The target is Carboxylesterase 1-like, from the 50 kb inversion clade.

Target sequence: FTTTSPSSLNPLSNPNPNGTFTRLQNYPETPPSPDPTLPIPVLSKDLTIDQSKHTWARIYLPHQALNTPPNHPKLPLIVFYHGGGFIFYHANSTYFHDFCVRMANATQSVVVSVDYRLAPEHRLPAAYEDSVQALHWIRASNDLWLAHADFSRCYLMEESVGGNIAYNAGLRAAAEADQIRPLKIKGMILIQPFFGGKKRTPSELRLAKDLKRVRVRKVIG

Starting binder: MKNPPILVFDFDKERILVFSNLKELAKYLNSDSDDIDFDPEEAIENIKKSFKKKVEDLDEEDAEELEKEFKEFMKELEEEFKEFEEEEEEEEEE

Structure prediction before any mutation:
């Protein structure tokens, strides 16, 4: 799937001379809040995944995890891929930042929100490649916040019906399960399926059946 | 009012779970599967309510297309939940 829905208000400029596009809508951004001395329930910080691609992730850690005794059970890990149809938003966009804070707090999970490359400058499969690279980056990380995550309880998460990034990352991760150990992808979480606007991408039903018949057997067996 | 539906594809159990809020999702993420209190009828109703709201924002052509896909999706989901209920009843009778 390679096209975005047209609208009566085109949110992109015509191509710029250098092949980039100007996003015509303003999407507010929020900086990370990494200071553990602040009375906030979730800490966040940014780490680079790939400098050459300009991909990075925002890590969210429930504040109480820093106070956990040494033998306390680790937290679930959620790898989050933001929406926007591969064209809009970033991991630091306020909407998704606030969502990830609420998610990390409510579920008491470590959340990794991935900032993947956007179309049309970087057409598919760039975002899919970046989503899988993020998993390899997580498994190899020595980051102290990620040390609180239980890599055997990893879930891929995506908001809205568009994009299919979590699905594609899940399929590729299943095919490469040995290469991403100790990560074990236990499932995929879809927030607000069927609510991605007028855009018609693969139906949620088709996606669910494909995962159930094909990839779930590979991951389990 | 109501939170939008949350779908979980559980790869270990080979099933689709539906949650109506983050609190129930949190229980799932932090528990063994047997600790989950799951109400299929409530989950179905929440999904239908969310869909009706979405359809109100679409023109007639898009609404008709989405309603067709939604009907097929709900048929499959209700069938999955029926199988889940039958398994729960057999376990409780033991």
């Amino acid at each position: 799937f390679t096209t975005t829905s047209p609208s009566s208000l085109n949110p992109l400029s015509n191509p710029n001379p250098n092949g980039t596009f100007t996003r015509l809508q303003n999407y507010p951004e929020t900086p990370p809040s990494p200071d553990p001395t602040l009375p906030i329930p979730v800490l966040s910080k940014d780490l680079t995944i790939d400098q050459s691609k300009h991909t990075w992730a925002r890590i969210y850690l429930p504040h109480q995890a820093l106070n956990t005794p040494p033998n306390h059970p680790k937290l679930p890990l959620i790898v989050f891929y933001h929406g926007g149809g591969f064209i809009f938003y970033h991991a630091n966009s306020t909407y998704f930042h606030d969502f990830c804070v609420r998610m990390a707090n409510a579920t008491q999970s470590v959340v990794v929100s991935v900032d993947y490359r956007l179309a049309p400058e970087h057409r598919l499969p760039a975002a899919y490649e970046d989503s899988v690279q993020a998993l390899h980056w997580i498994r190899a990380s020595n980051d102290l916040w990620l040390a609180h995550a239980d890599f055997s309880r990893c879930y891929l998460m995506e908001e809205s019906v568009g994009g299919n990034i979590a699905y594609n990352a899940g399929l590729r991760a299943a095919a490469e399960a040995d290469q991403i150990r100790p990560l074990k992808i236990k499932g995929m979480i879809l927030i607000q399926p069927f609510f991605g606007g007028k855009k018609r991408t693969p139906s949620e039903l088709r996606l669910a059946k494909d995962l159930k018949r094909v990839r779930v057997r590979k991951v389990i067996g | 009012m109501k939170n939008p539906p949350i779908l979980v594809f559980d790869f270990d159990k080979e099933r689709i779970l539906v949650f109506s809020n983050l609190k129930e999702l949190a229980k799932y993420l932090n528990s063994d599967s047997d600790d989950i209190d799951f109400d299929p009828e409530e989950a179905i109703e929440n999904i239908k309510k969310s869909f009706k709201k979405k359809v109100e924002d679409l023109d007639e052509e898009d609404a008709e297309e989405l309603e067709k896909e939604f009907k097929e999706f709900m048929k499959e989901l209700e069938e999955e939940f029926k199988e889940f209920e039958e398994e729960e009843e057999e376990e409780e009778e033991e």

Every structure and outcome here reflects how a prediction model sees the interface, and none is a lab measurement.

The first candidate, E65D, comes out level with the starting design in the prediction. The change shortens an acidic side chain in the binder's third helix, where neither version makes lasting contact with the target. Binder L29 picks up target P76 elsewhere, to no evident benefit. The starting design remains the parent, the best design so far and the base for the next change.

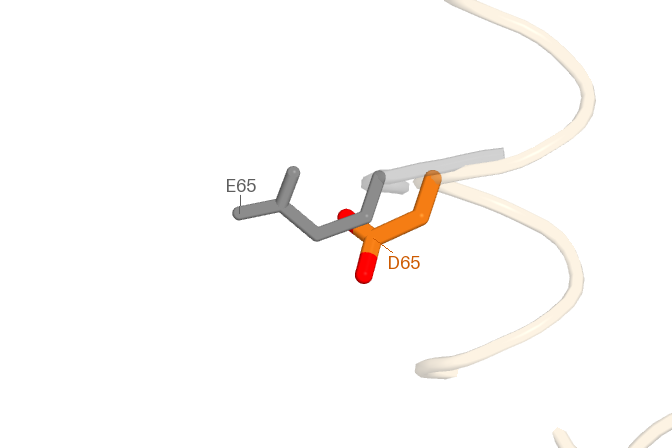
E65D, with no target residue near enough to draw; close-ups show the old side chain in gray, the new one in orange and target residues in blue. The close-ups each come from a single predicted structure, whose polar contacts are dashed; some don't hold up in repeat predictions, and the text doesn't count them.

L7A underperforms the parent in silico. In the binder's first strand, L7 makes a backbone hydrogen bond with target L190 and rests against P193. With alanine, the model cannot place the binder reliably. Alanine has the same backbone groups, so the likely loss is the hydrophobic bulk that helps hold the paired strands together.

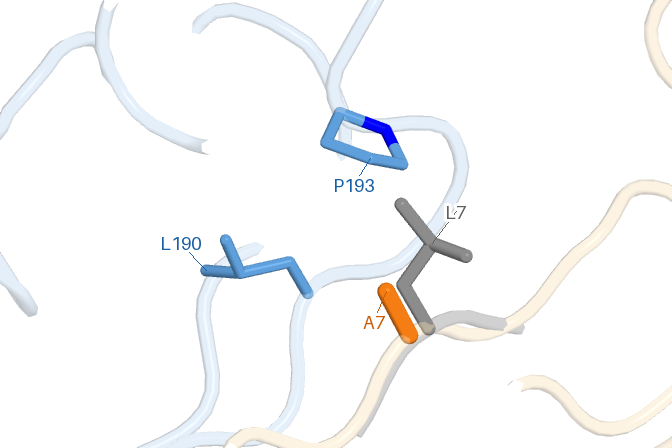
Binder change L7A beside target L190 and P193.

P4M comes out ahead in the prediction. Proline, in the binder's N-terminal loop, touches only target Q192. Methionine keeps that contact and reaches F99 and I191 as the binder settles into a different position. A long, flexible, nonpolar side chain plausibly suits this hydrophobic patch between a target helix and strand. The P4M design becomes the parent.

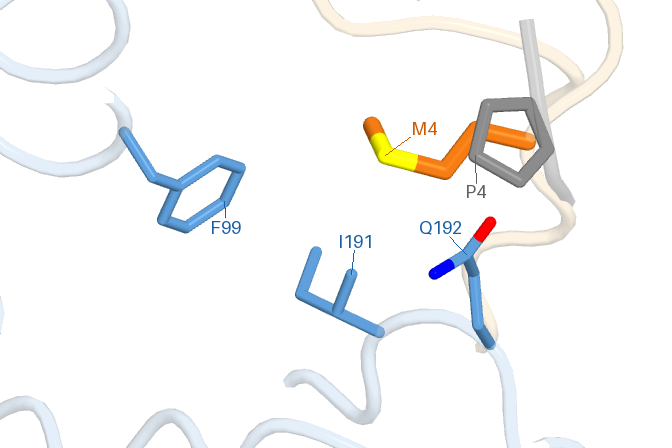
Binder change P4M with target F99, I191 and Q192.

L22F ties with the parent by the score. Leucine, in the binder's first helix, only grazes target M103, whereas phenylalanine lies against F99, R102, M103 and A106. The binder also moves, with L29 gaining target P76 and M4 losing I191. The gains and the loss may cancel, and the change is not kept.

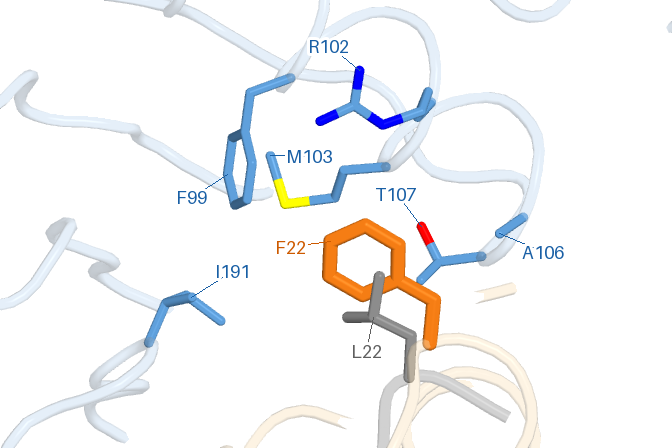
Binder change L22F among target F99, R102, M103, A106, T107 and I191.

The double change L7Y/F9I is inferior by the score. Both positions lie in the binder's first strand and keep their backbone bonds, to target L190 and M188 respectively. Tyrosine adds F194 to the contact with P193, but isoleucine loses the side-chain packing that F9 has with M188 and L190, and the binder shifts. Either the bulkier residue at 7 or the smaller one at 9 could be responsible.

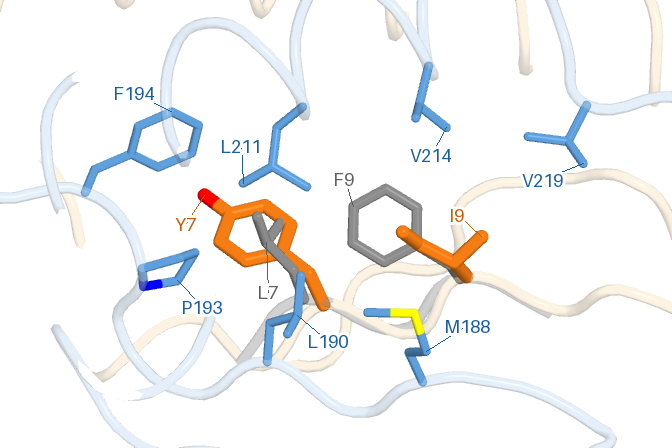
Binder changes L7Y/F9I with nearby target residues, including M188, L190, P193 and F194.

With F70W, the prediction is essentially unchanged. Both aromatic side chains reach from the binder's third helix to target F194. The binder adjusts its position, but the larger ring finds no new partner, so F70 stays.

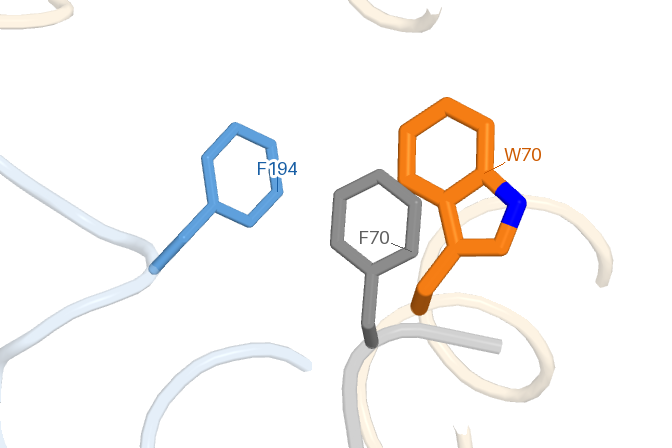
Binder change F70W next to target F194.

F11M/S50K falls behind the parent in the prediction. In the loop after the binder's first strand, methionine preserves the contacts of F11 with target I185, K186 and G187, including the backbone bond to K186. In the second helix, lysine touches target F195 just as serine does. The contacts therefore leave the decline unexplained, and neither change can be singled out.

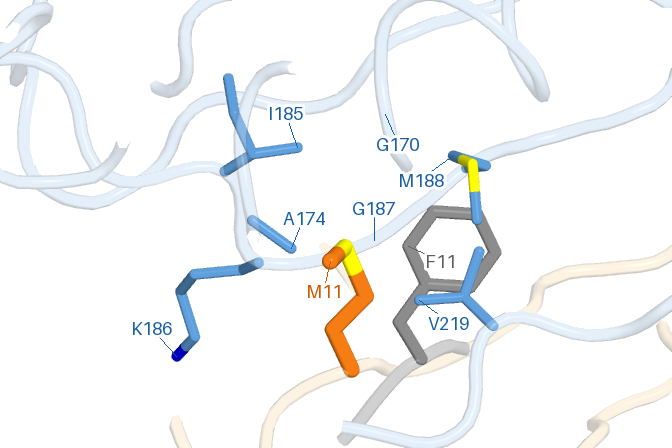
Binder change F11M with surrounding target residues, including I185, K186, G187 and M188.

M4A/I6Q underperforms by a wide margin in silico. Alanine in the binder's N-terminal loop keeps target Q192 but no longer reaches F99 or I191. Glutamine in the first strand still touches I191, though it puts a polar amide where isoleucine offers only hydrocarbon. The binder moves, and new first-helix contacts with target M103 and P76 do not make up the difference. Stripping nonpolar cover from around I191 is the likely cause, although the share of each change is unknown.

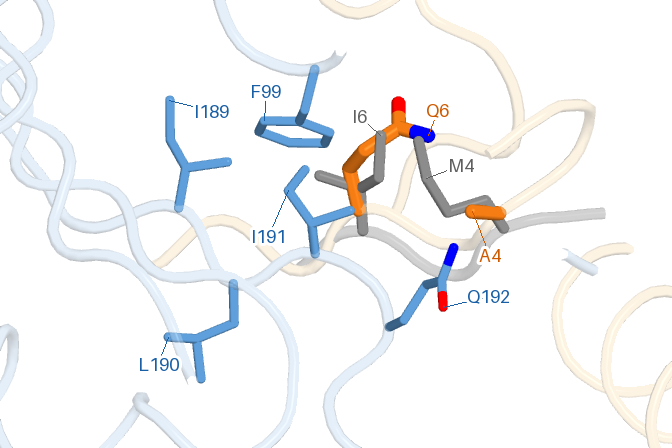
Binder changes M4A/I6Q with target F99 and I189 through Q192.

N30A/F70L holds even with the parent by the score. The binder's first helix loses the hydrogen bond from N30 to the backbone of target T107, and its third helix loses the contact between F70 and target F194. In the repositioned binder, F9 gains target A208 and E76 gains L205. The lost contacts may be dispensable or may be offset by the new ones. Neither change is kept.

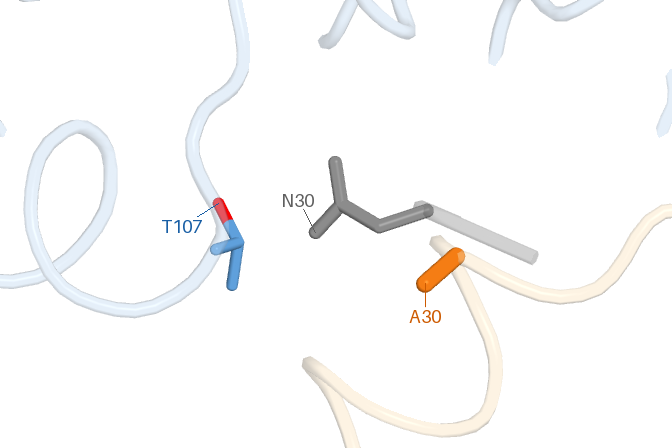
Binder change N30A beside target T107.

E14N makes no real difference in silico. Glutamate, in the binder's second strand, only brushes target R215, and asparagine has no persistent partner once the binder shifts. Such a marginal contact apparently contributes little, even between opposite charges. The parent is still the P4M design.

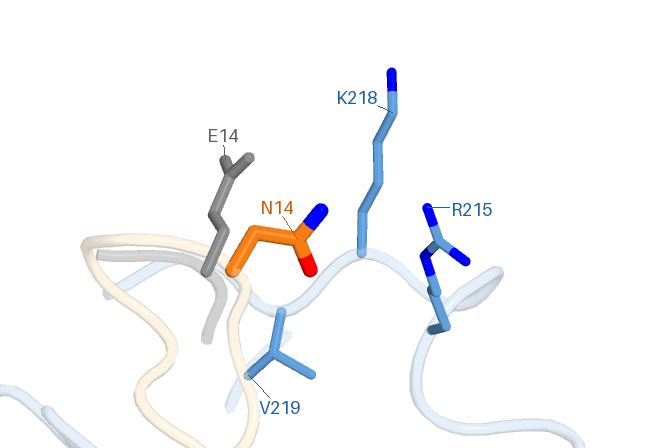
Binder change E14N near target R215, K218 and V219.

F9V finishes level in the prediction. Valine keeps the first strand's backbone bond and side-chain contact with target M188, while trading L190 for V214. The binder shifts, and its L22 comes against target M103. This parent seems able to accommodate a smaller hydrophobic residue here, but with no gain, F9 stays.

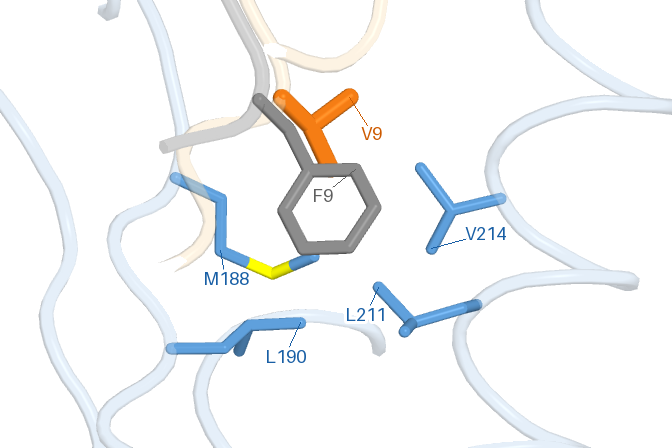
Binder change F9V with target M188, L190, L211 and V214.

F9L is likewise on a par with the parent by the score. Leucine retains both interactions with target M188 and lets go of L190. The binder again moves, bringing L22 to target M103 and L29 to I189, which may compensate. The change is dropped. Since this parent tolerates valine and leucine at 9, some suspicion for the L7Y/F9I result falls on tyrosine, though isoleucine is never tested alone.

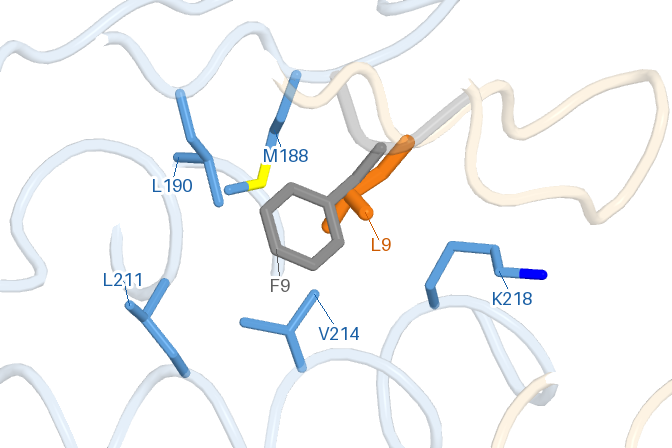
Binder change F9L with target M188, L190, L211, V214 and K218.

F11E comes out behind in the prediction. Glutamate in this binder loop keeps the backbone bond and contact with target K186, but loses I185 and G187 as the binder shifts. Despite the neighboring lysine, no salt bridge appears. The site seems to favor a broad nonpolar surface over a negative charge.

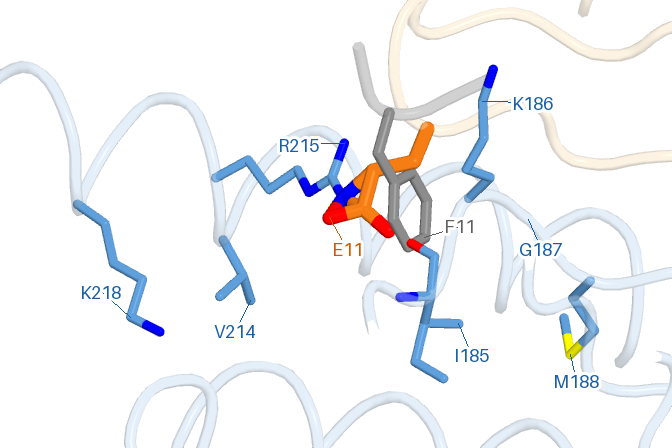
Binder change F11E with nearby target residues, including I185, K186, G187 and R215.

N3F/E14N outperforms the parent in silico. N3, in the binder's N-terminal loop, has no regular partner, while phenylalanine meets target F194 and F195. The binder repositions, so that N14 touches target K212 and binder K54 leaves F195. Because E14N alone is neutral on the same parent, the new aromatic packing is the likelier source of the gain, although the two changes could cooperate. Both carry forward, making P4M/N3F/E14N the parent.

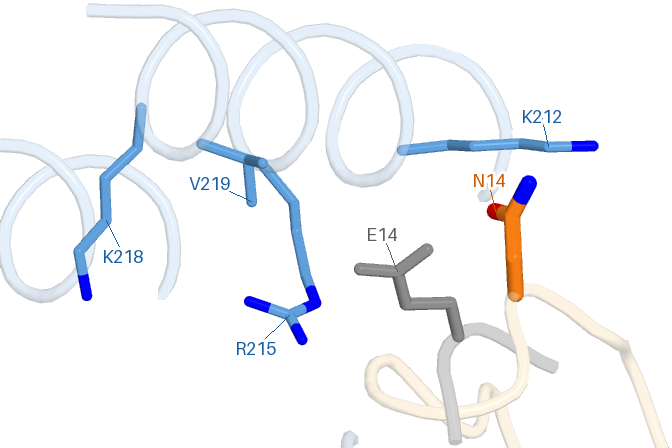
Binder change E14N with target K212, R215, K218 and V219.

By the score, F73Y is inferior to this parent. From the binder's third helix, F73 contacts target P193 and F194, whereas tyrosine keeps only F194. The added hydroxyl may fit poorly on this nonpolar surface and nudge the ring away from the proline.

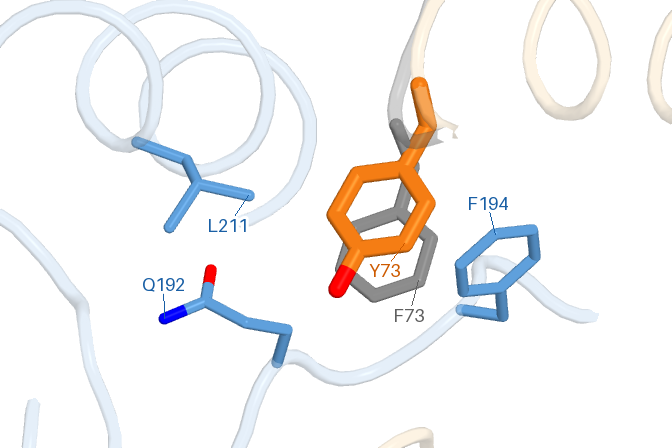
Binder change F73Y near target Q192, F194 and L211.

A26M trails the parent in the prediction. Alanine in the binder's first helix sits against target T107, and methionine extends that contact to A106 and Q108. The extra contacts do not account for a decline. One possibility is that the binder's helix lies too close to the target here to house a long side chain comfortably.

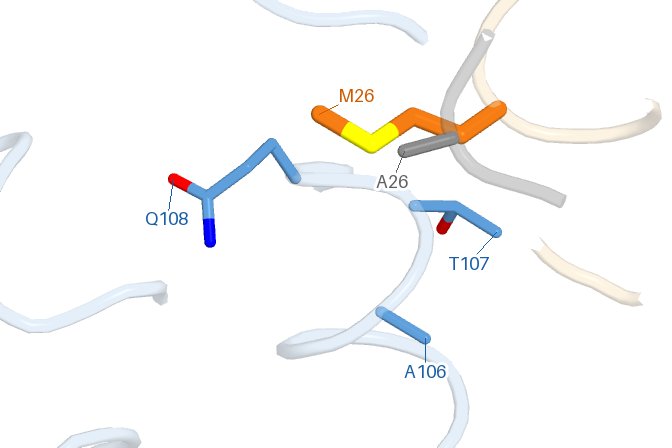
Binder change A26M against target A106, T107 and Q108.

D62E is superior to the parent by the score. Neither acid, in the binder's third helix, has a lasting contact with the target, and the only new contact is between binder P5 and target F194. Glutamate generally suits helices better than aspartate, so an indirect effect on the binder's fold is possible, but the contacts give no clear explanation. D62E joins the parent.

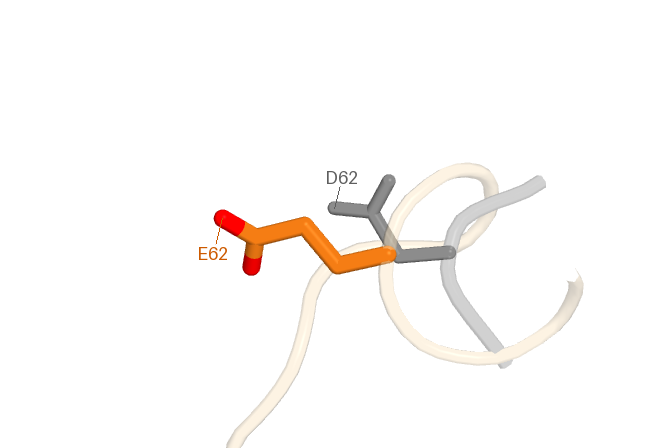
Binder change D62E, with no target residue near enough to draw.

F9V, tried on this updated parent, underperforms in silico. F9 now reaches from the first strand to target M188, L190, L205 and A208. Valine keeps the backbone bond and touches M188 and A208, but misses L190 and L205. Binder P5 also loses target P193, while L66 gains F195 and K2 moves clear of the like-charged R102. The earlier tie suggests that the ring's value depends on context, and that it matters more once it bridges the target's strand and helix. F9 stays.

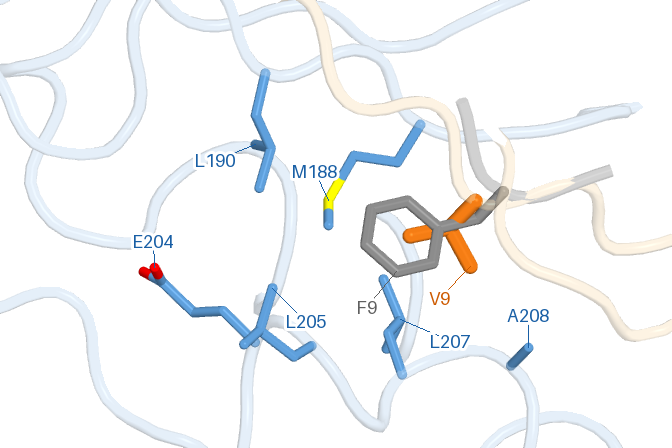
Binder change F9V with nearby target residues, including M188, L190, L205 and A208.

The best design overall carries N3F/P4M/E14N/D62E. It comes out far ahead of the start in the prediction, and its interface is modelled with confidence.

Final binder: MKFMPILVFDFDKNRILVFSNLKELAKYLNSDSDDIDFDPEEAIENIKKSFKKKVEDLDEEEAEELEKEFKEFMKELEEEFKEFEEEEEEEEEE

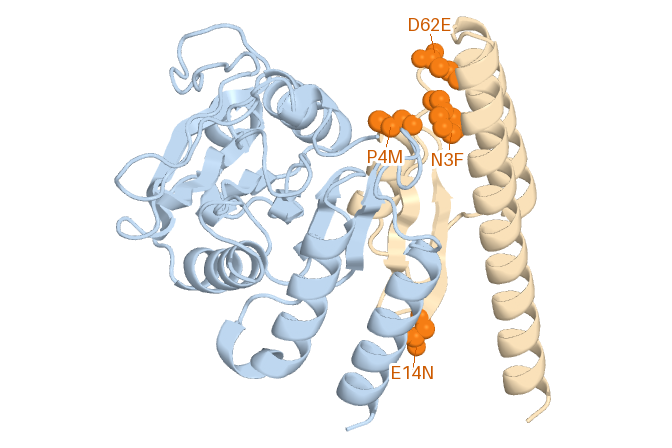
The final complex, with the target in pale blue, the binder in pale orange and the side chains that differ from the start as orange spheres.

For this target, the predictions favor a binder that pairs with its strand and covers the neighboring hydrophobic surface. Binder P5, L7, F9 and F11 make backbone bonds to target Q192, L190, M188 and K186 respectively. Along that stretch, the preferred side chains are methionine at 4 and probably isoleucine at 6 near target I191, leucine at 7 against P193, and phenylalanine at 11 over I185 to G187. Position 9 favors phenylalanine when it can reach target L205.

Around target F194, the predictions favor nonpolar rings at binder 73 and probably at 3, while position 70 is more forgiving. The binder's first helix lies along target A106, T107 and Y155, with small alanine preferred to methionine at 26. Binder D12 and E80 form modelled salt bridges with target lysines, though their value is untested. Glutamate at 62 is favored without touching the target.

The changes to avoid, going by the predictions, are trimming L7 to alanine, removing the nonpolar side chains at 4 and 6 together, putting an acid at 11 and adding a hydroxyl at 73. Extra bulk at 22, 26 or 70 brings no computed benefit, even where it touches more of the target.